# Editing a nanobody against a nucleotidyltransferase domain protein

The target is a nucleotidyltransferase domain-containing protein from a Chloroflexota bacterium.

Target sequence: MKRHLSAIGSGDSGEVTVPVLPTATLQRFRRIFAAYPELNKVVLYGSRATGKAKPRSDIDLATIGIVDDYRLGRLALDLEDMPIPQKCDLTAYESIRYAPFKRHIDNFGITIYERGDLSRFTPSA

Starting nanobody (numbered sequentially, like the target): QVQLVESGGGLVQAGGSLRLSCAASGYTFSISAMGWFRQAPGKEREGVAAMSSYSDSTLYADSVKGRFTISRDKGKNTVYLQMDSLKPEDTATYYCAALVSRTVRDSVLQWGQGTQVTVSS

Predicted starting complex, target first:
Amino acid sequence: MKRHLSAIGSGDSGEVTVPVLPTATLQRFRRIFAAYPELNKVVLYGSRATGKAKPRSDIDLATIGIVDDYRLGRLALDLEDMPIPQKCDLTAYESIRYAPFKRHIDNFGITIYERGDLSRFTPSA
Amino acid sequence: QVQLVESGGGLVQAGGSLRLSCAASGYTFSISAMGWFRQAPGKEREGVAAMSSYSDSTLYADSVKGRFTISRDKGKNTVYLQMDSLKPEDTATYYCAALVSRTVRDSVLQWGQGTQVTVSS
Repeated sequence: MKRHLSAIGSGDSGEVTVPVLPTATLQRFRRIFAAYPELNKVVLYGSRATGKAKPRSDIDLATIGIVDDYRLGRLALDLEDMPIPQKCDLTAYESIRYAPFKRHIDNFGITIYERGDLSRFTPSA
Repeated sequence: QVQLVESGGGLVQAGGSLRLSCAASGYTFSISAMGWFRQAPGKEREGVAAMSSYSDSTLYADSVKGRFTISRDKGKNTVYLQMDSLKPEDTATYYCAALVSRTVRDSVLQWGQGTQVTVSS
């Protein structure tokens, strides 16, 4: 039974520090993502998010903010051009209609990119 | 979870400078922005400066523009606030904050413990 880890009570308290992707891969992703001003967030899900991935497991990504299928396709092509062996699967979060899939992303998804909302630092403005 | 540790506060005379640091640890790739708030006694906490984790985008309160500069250290999850031309009205507890994505729909400000800055005449 998974214990509630709010207190980080074990000697393995930093378990979430294990990168779900190599640092170089994350940096490349973020550079690509930053070129899409409409892209608000990218969430990693699937086996890499649950800790069950193998080295060659797909990289499953859900986007928030891109509503145009043409723009999503362009992003998918940019990811495909990366010099990595894994396949990137890209899904628009807003297009997901199967509730259990959406709940999986909501509950186990790991944000790997978010366009920083600096307005959160000026609450009266 | 993310932990934030501030340092660099202290006592300085008006016209002087201080540099605040905030080091983030833990699950830091969930941080999308970091910044500084301040709170003087009897006043509401107010935003001072913020910086995106993924770009060079910054935001400053009007009262500090031209005097304060936010920056970050590449390869480390540390942000700095360079405070120049300090005034007595800058006296406050300064809090580091990080915008942390917890789930797809939930992003929250995570707070440090604060560091005191006191500017005397």

Every structure and binding outcome here is a computer prediction, not a measurement.

## The loops facing target F121 and Y113

Round 1. With G35S, A50D and L99I in the binder, would the complex be more or less stable?

Result: Much less stable, by prediction. Binder G35 in CDR1, A50 in CDR2 and L99 in CDR3 all border target F121, and the variant cannot be placed reliably. A charge beside that aromatic ring may be costly, but no edit can be singled out.

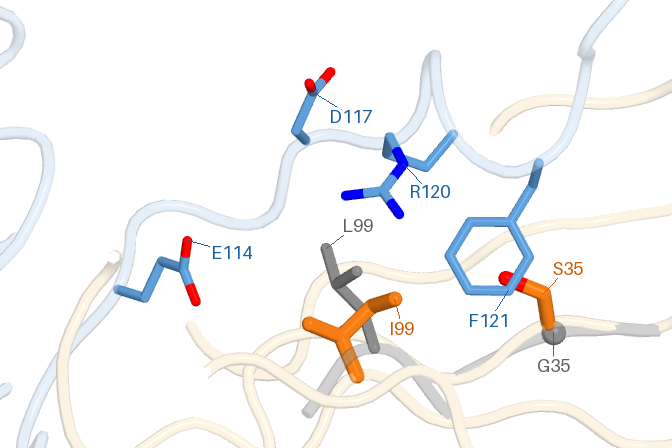
L99I and G35S near target D117, R120 and F121, with old side chains gray, new ones orange and target residues blue. In every panel, a dashed line is a polar contact in that particular model; some don't hold up in repeat predictions, and the text doesn't count them.

Round 2. With L99E alone, is binding tightened or loosened?

Result: Seemingly neither, in the model. Leucine lies against target D117, R120 and F121. Glutamate still touches the last two, adding a salt bridge to R120 and a hydrogen bond to the D117 backbone. Repulsion from target E114 may cancel those gains. The starting design remains the current lead.

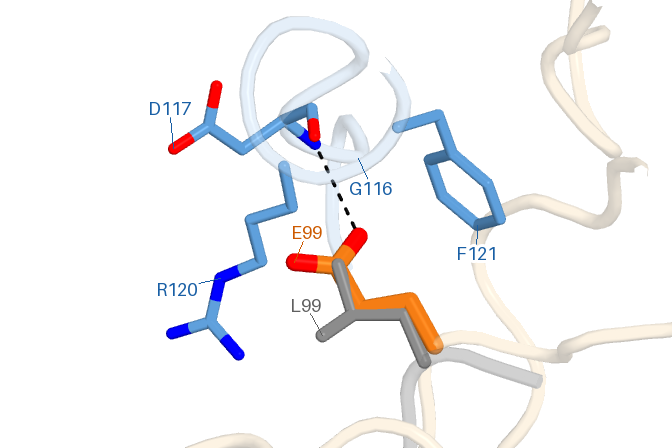
L99E beside target D117, R120 and F121.

Round 3. True or false: the S30N, Y54F variant would outperform the current lead.

Result: False, the two are predicted to tie. Binder position 30 in CDR1 only grazes target T111 either way. In CDR2, F54 rests on target R30 and Y113 as tyrosine does, so the hydroxyl seems dispensable here. Binder S101 loses its hydrogen bond to target T111, and neither edit is kept.

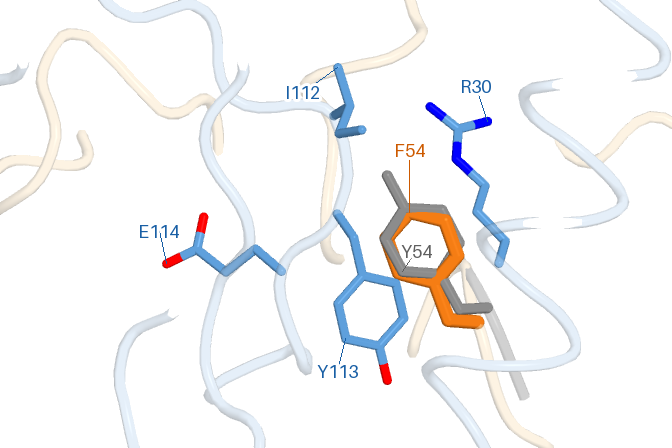
Y54F beside target R30 and Y113.

Round 4. What's the binding verdict on S32T with L109I?

Result: Unfavorable: weaker predicted binding. Binder S32 in CDR1 contacts target E114, and L109 in CDR3 contacts target F121. Both replacements branch next to the backbone, which might spoil the fit, but the variant's placement is too uncertain to tell.

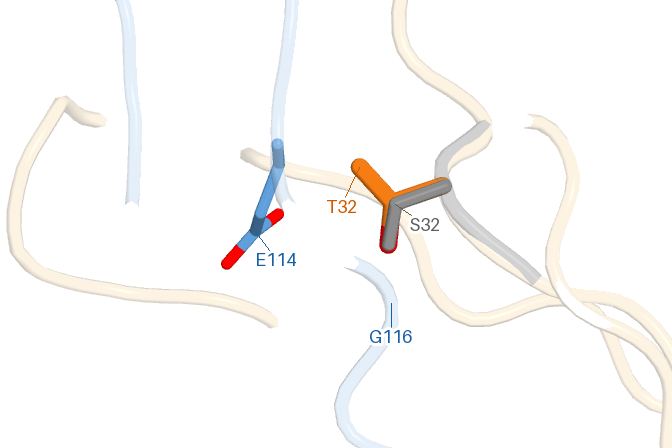
S32T near target E114 and G116.

Round 5. Would you keep or drop the A50P, Y54S, S101D variant?

Result: Drop it; predicted binding suffers badly, with no dependable pose. Proline constrains the binder's backbone beside target F121, serine removes the ring lying on target R30 and Y113, and aspartate replaces a CDR3 serine that hydrogen-bonds to target K41 and T111. Any of these could contribute.

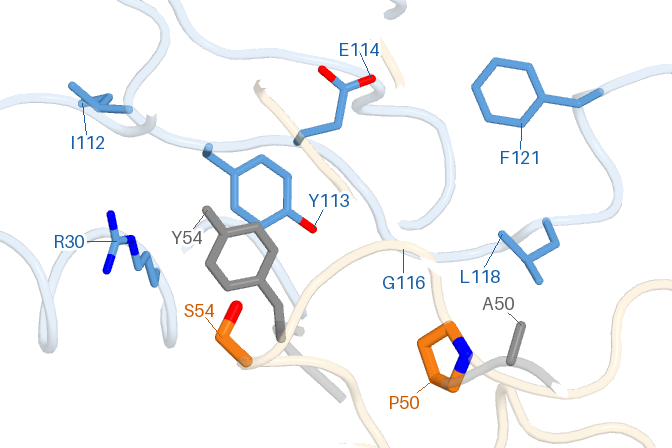
Y54S and A50P near target R30, Y113 and F121.

Round 6. Is the Y54L, L109D variant going to bind worse?

Result: Yes, it is predicted to bind worse, and its position on the target is unresolved. The binder gives up its aromatic ring against target R30 and Y113, and swaps a hydrophobic neighbor of target F121 for a charge. Either is a plausible cause.

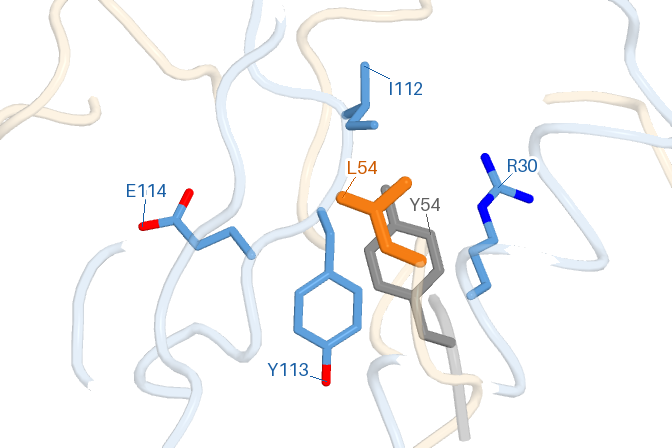
Y54L near target R30 and Y113.

## Around target T111 and E114

Round 7. With S101T in the binder, would the complex be more or less stable?

Result: Less stable, the model suggests. Threonine retains the hydroxyl that serine offers target K41 and T111, yet no trustworthy pose emerges. The contacts leave this sensitivity to one methyl group unexplained.

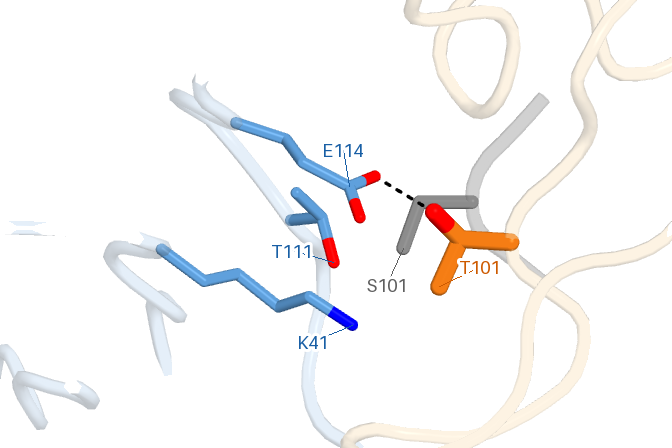
S101T near target K41, T111 and E114.

Round 8. With S55I, A97M and L99E, is binding tightened or loosened?

Result: Greatly tightened, according to the prediction, and this becomes the current lead. In CDR2, S55 has no lasting contact, whereas I55 reaches target Y113. In CDR3, A97 only brushes target F121, whereas M97 lies against both it and R120. Binder E99 trades leucine's packing for a hydrogen bond to the target D117 backbone.

The binder also shifts: its S30 gains a hydrogen bond to target E114, while its F29 and S101 lose theirs to target R30 and T111, respectively. Since L99E alone changes little, the added hydrophobic contacts probably matter, though neither is tested separately.

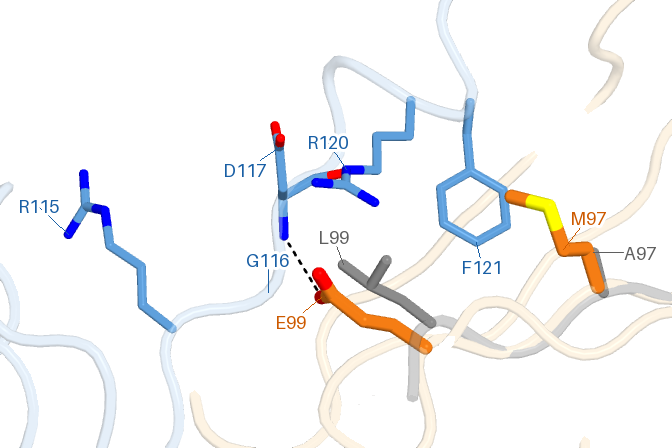
L99E and A97M near target D117, R120 and F121, with the two designs superimposed.

Round 9. True or false: the S30T, M97A variant would outperform the current lead.

Result: True, it is predicted to outperform it, and both edits carry forward. Binder S30 contacts target T111 and E114. Threonine instead hydrogen-bonds to target R30 and the backbone of T111 and I112, while nestling against T111, I112 and Y113. Restoring A97 surrenders methionine's packing, which therefore seems nonessential.

The pose moves again, bringing binder I55 onto target A34 and R115 and letting binder S52 hydrogen-bond to the target G116 backbone. Threonine's richer contacts are a likely, but unproven, source of the gain.

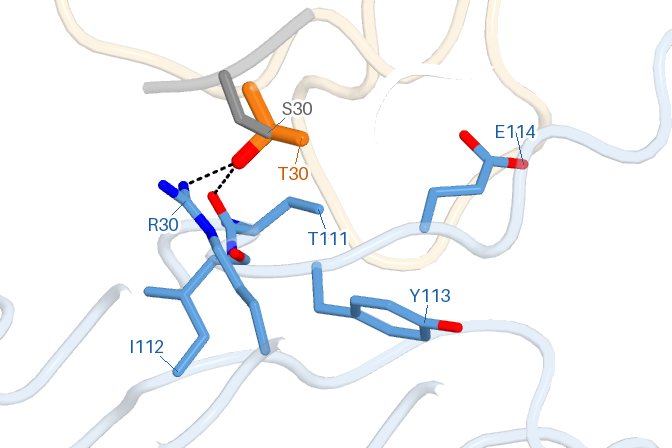
S30T beside target R30, T111, I112 and Y113, with the two designs superimposed.

Round 10. What's the binding verdict on S101P?

Result: Favorable: stronger predicted binding, giving a new current lead. Serine at this point touches target T111 and hydrogen-bonds to E114; proline keeps only the T111 contact. Binder S32 takes up bonding to E114, and binder F29 gains target V20 and recovers its backbone bond to R30. Binder R102 and T103 lose backbone bonds to T111. Proline may hold CDR3 in a useful shape, a benefit threonine would not offer.

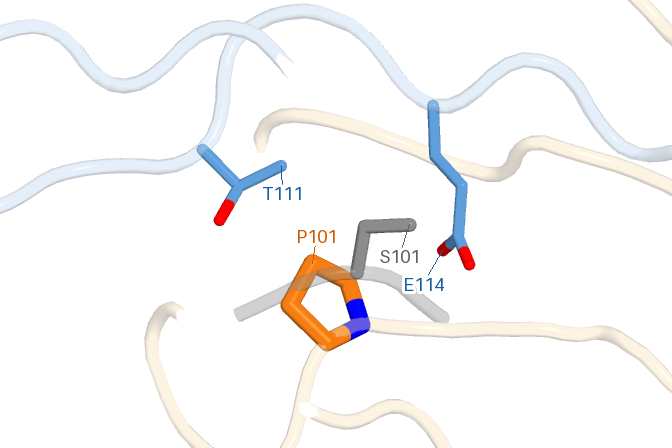
S101P beside target T111 and E114.

## The F121 patch and the flanks of the site

Round 11. Would you keep or drop the Y27F, A33P, P101L variant?

Result: Drop it; predicted binding falls steeply and the pose becomes uncertain. In CDR1, Y27 has no persistent contact in the current lead, while A33 touches target F121. Adding a proline there and removing the one against target T111 could distort two loops, though the edits cannot be separated.

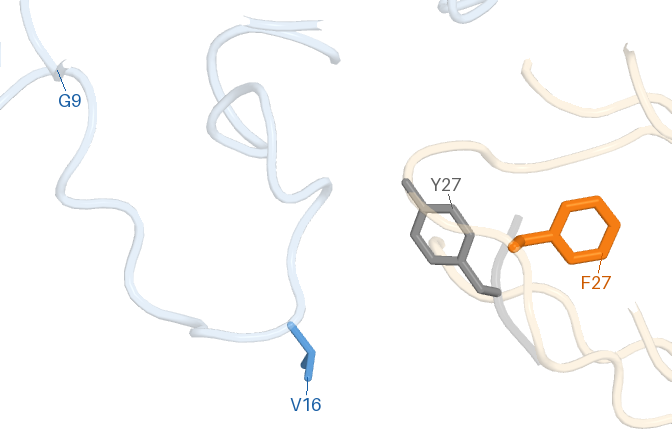
Y27F near target G9 and V16.

Round 12. Is the G35A variant going to bind worse?

Result: Yes, worse in the model. Glycine scarcely meets target F121, whereas alanine presses against it, and binder D106 loses its salt bridge to target R120. The ring may need the room glycine leaves, which would also fit round 1.

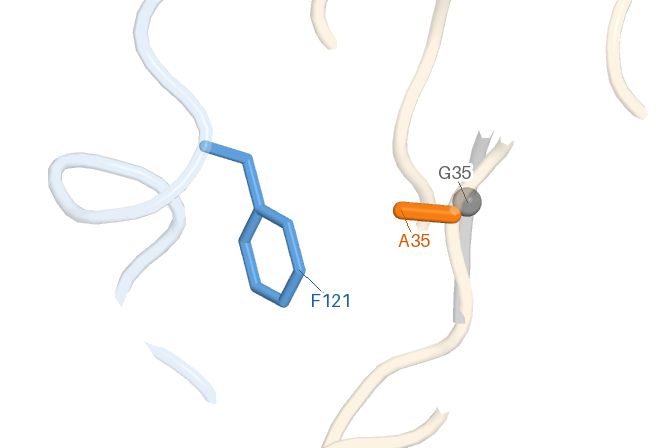
G35A beside target F121.

Round 13. With V104I in the binder, would the complex be more or less stable?

Result: Less stable, as computed. This CDR3 valine makes a backbone hydrogen bond to target K41 and sits among target V43, Y93, D106 and G109. Isoleucine keeps all of that and adds target I105. The contacts do not explain the loss, although the pocket may already be full.

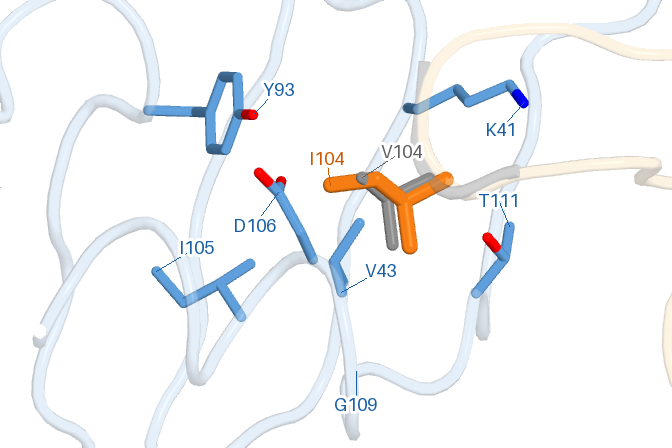
V104I among target K41, V43, Y93 and I105.

Round 14. With F29N, L59M and L109Y, is binding tightened or loosened?

Result: Sharply loosened, by the look of the prediction, which settles on no reliable pose. Binder F29 in CDR1 covers target V20, L26, I110 and I112, a hydrophobic patch ill suited to asparagine. Binder L59 in CDR2 touches target L118 and F121, and L109 touches target R120 and F121, so the blame may be shared.

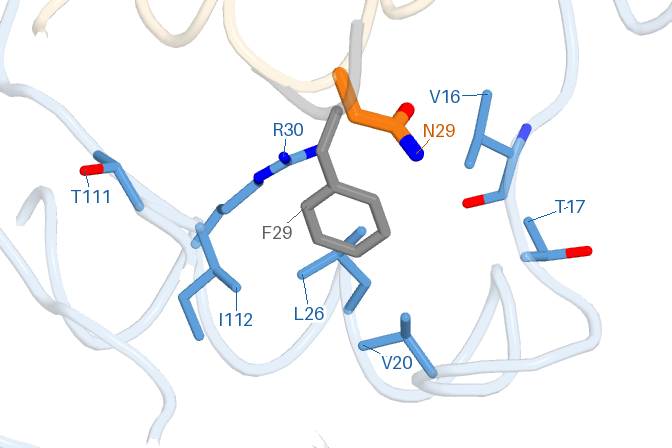
F29N near target V20, L26 and I112.

Round 15. True or false: the L109F variant would outperform the current lead.

Result: False, it is predicted to underperform by a wide margin. Phenylalanine meets target R120 and F121 just as leucine does. However, binder T30, S32 and S52 lose hydrogen bonds to target I112, E114 and G116, respectively, although E99 gains one to target D117. The ring may nudge the binder out of register; with every replacement here faring poorly, leucine's particular shape seems to matter.

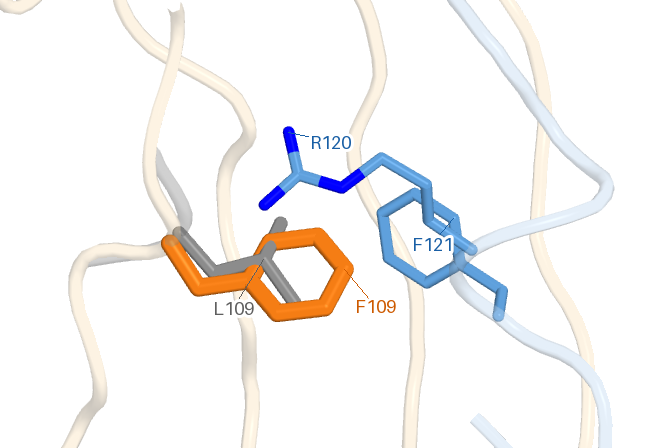
L109F beside target R120 and F121.

Round 16. What's the binding verdict on T103D?

Result: Unfavorable: weaker predicted binding. Both residues at this CDR3 position bond to target K41 through their backbone, and aspartate gains no salt bridge. Small contacts change elsewhere, including loss of the binder S52 bond to target G116, but none clearly explains the decline.

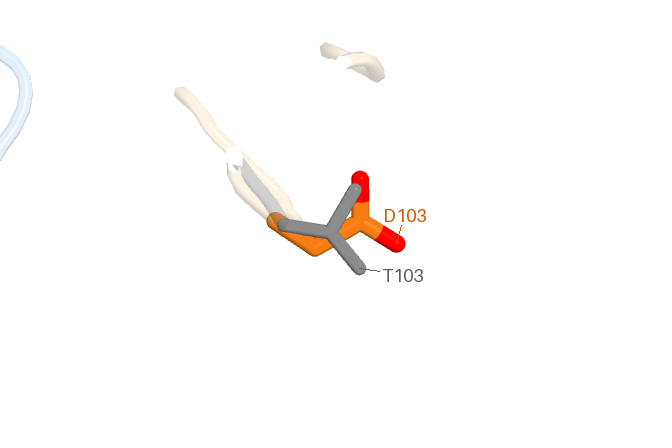
T103D in the binder's CDR3.

## What the target wants

The best design is the one from round 10, carrying S30T, S55I, L99E and S101P. It is predicted to bind far better than the start, with a confidently modelled interface.

Final sequence: QVQLVESGGGLVQAGGSLRLSCAASGYTFTISAMGWFRQAPGKEREGVAAMSSYIDSTLYADSVKGRFTISRDKGKNTVYLQMDSLKPEDTATYYCAAEVPRTVRDSVLQWGQGTQVTVSS

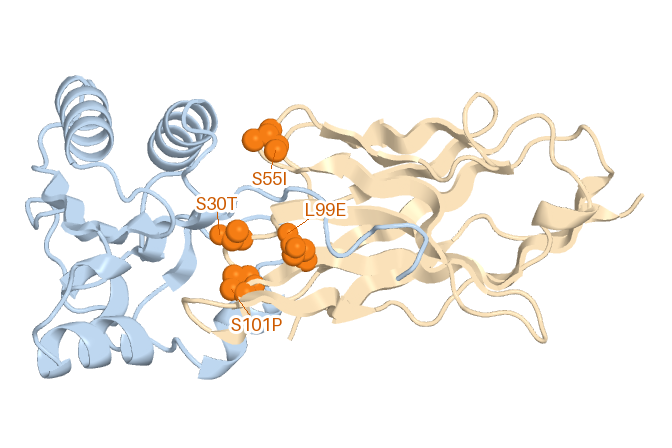
The final complex, with the target pale blue, the binder pale orange and side chains changed from the start as orange spheres.

The predictions favor a close fit around target F121, lined by binder A33, F37, A50, L59 and L109, with glycine leaving space at 35. They also favor hydrophobic side chains at binder F29, on the target patch around I110 and I112, and at V104, between target V43 and Y93. An aromatic ring at 54 and isoleucine at 55 appear to suit the stretch from target R30 to R115.

The favored polar contacts come from small binder residues: T30 to target R30 and nearby backbone, S32 and S107 to target E114, and S52 to target G116. CDR3 does best with proline at 101, its backbone bonded to target K41, and E99 and D106 paired with target R120, though E99 alone brings no gain.

The predictions argue against extra bulk at binder positions 35, 104 and 109, threonine at 101 and aspartate at 103. Evidence against charges at 50 and 109, or losing the rings at 29 and 54, is less certain because it comes only from combined edits.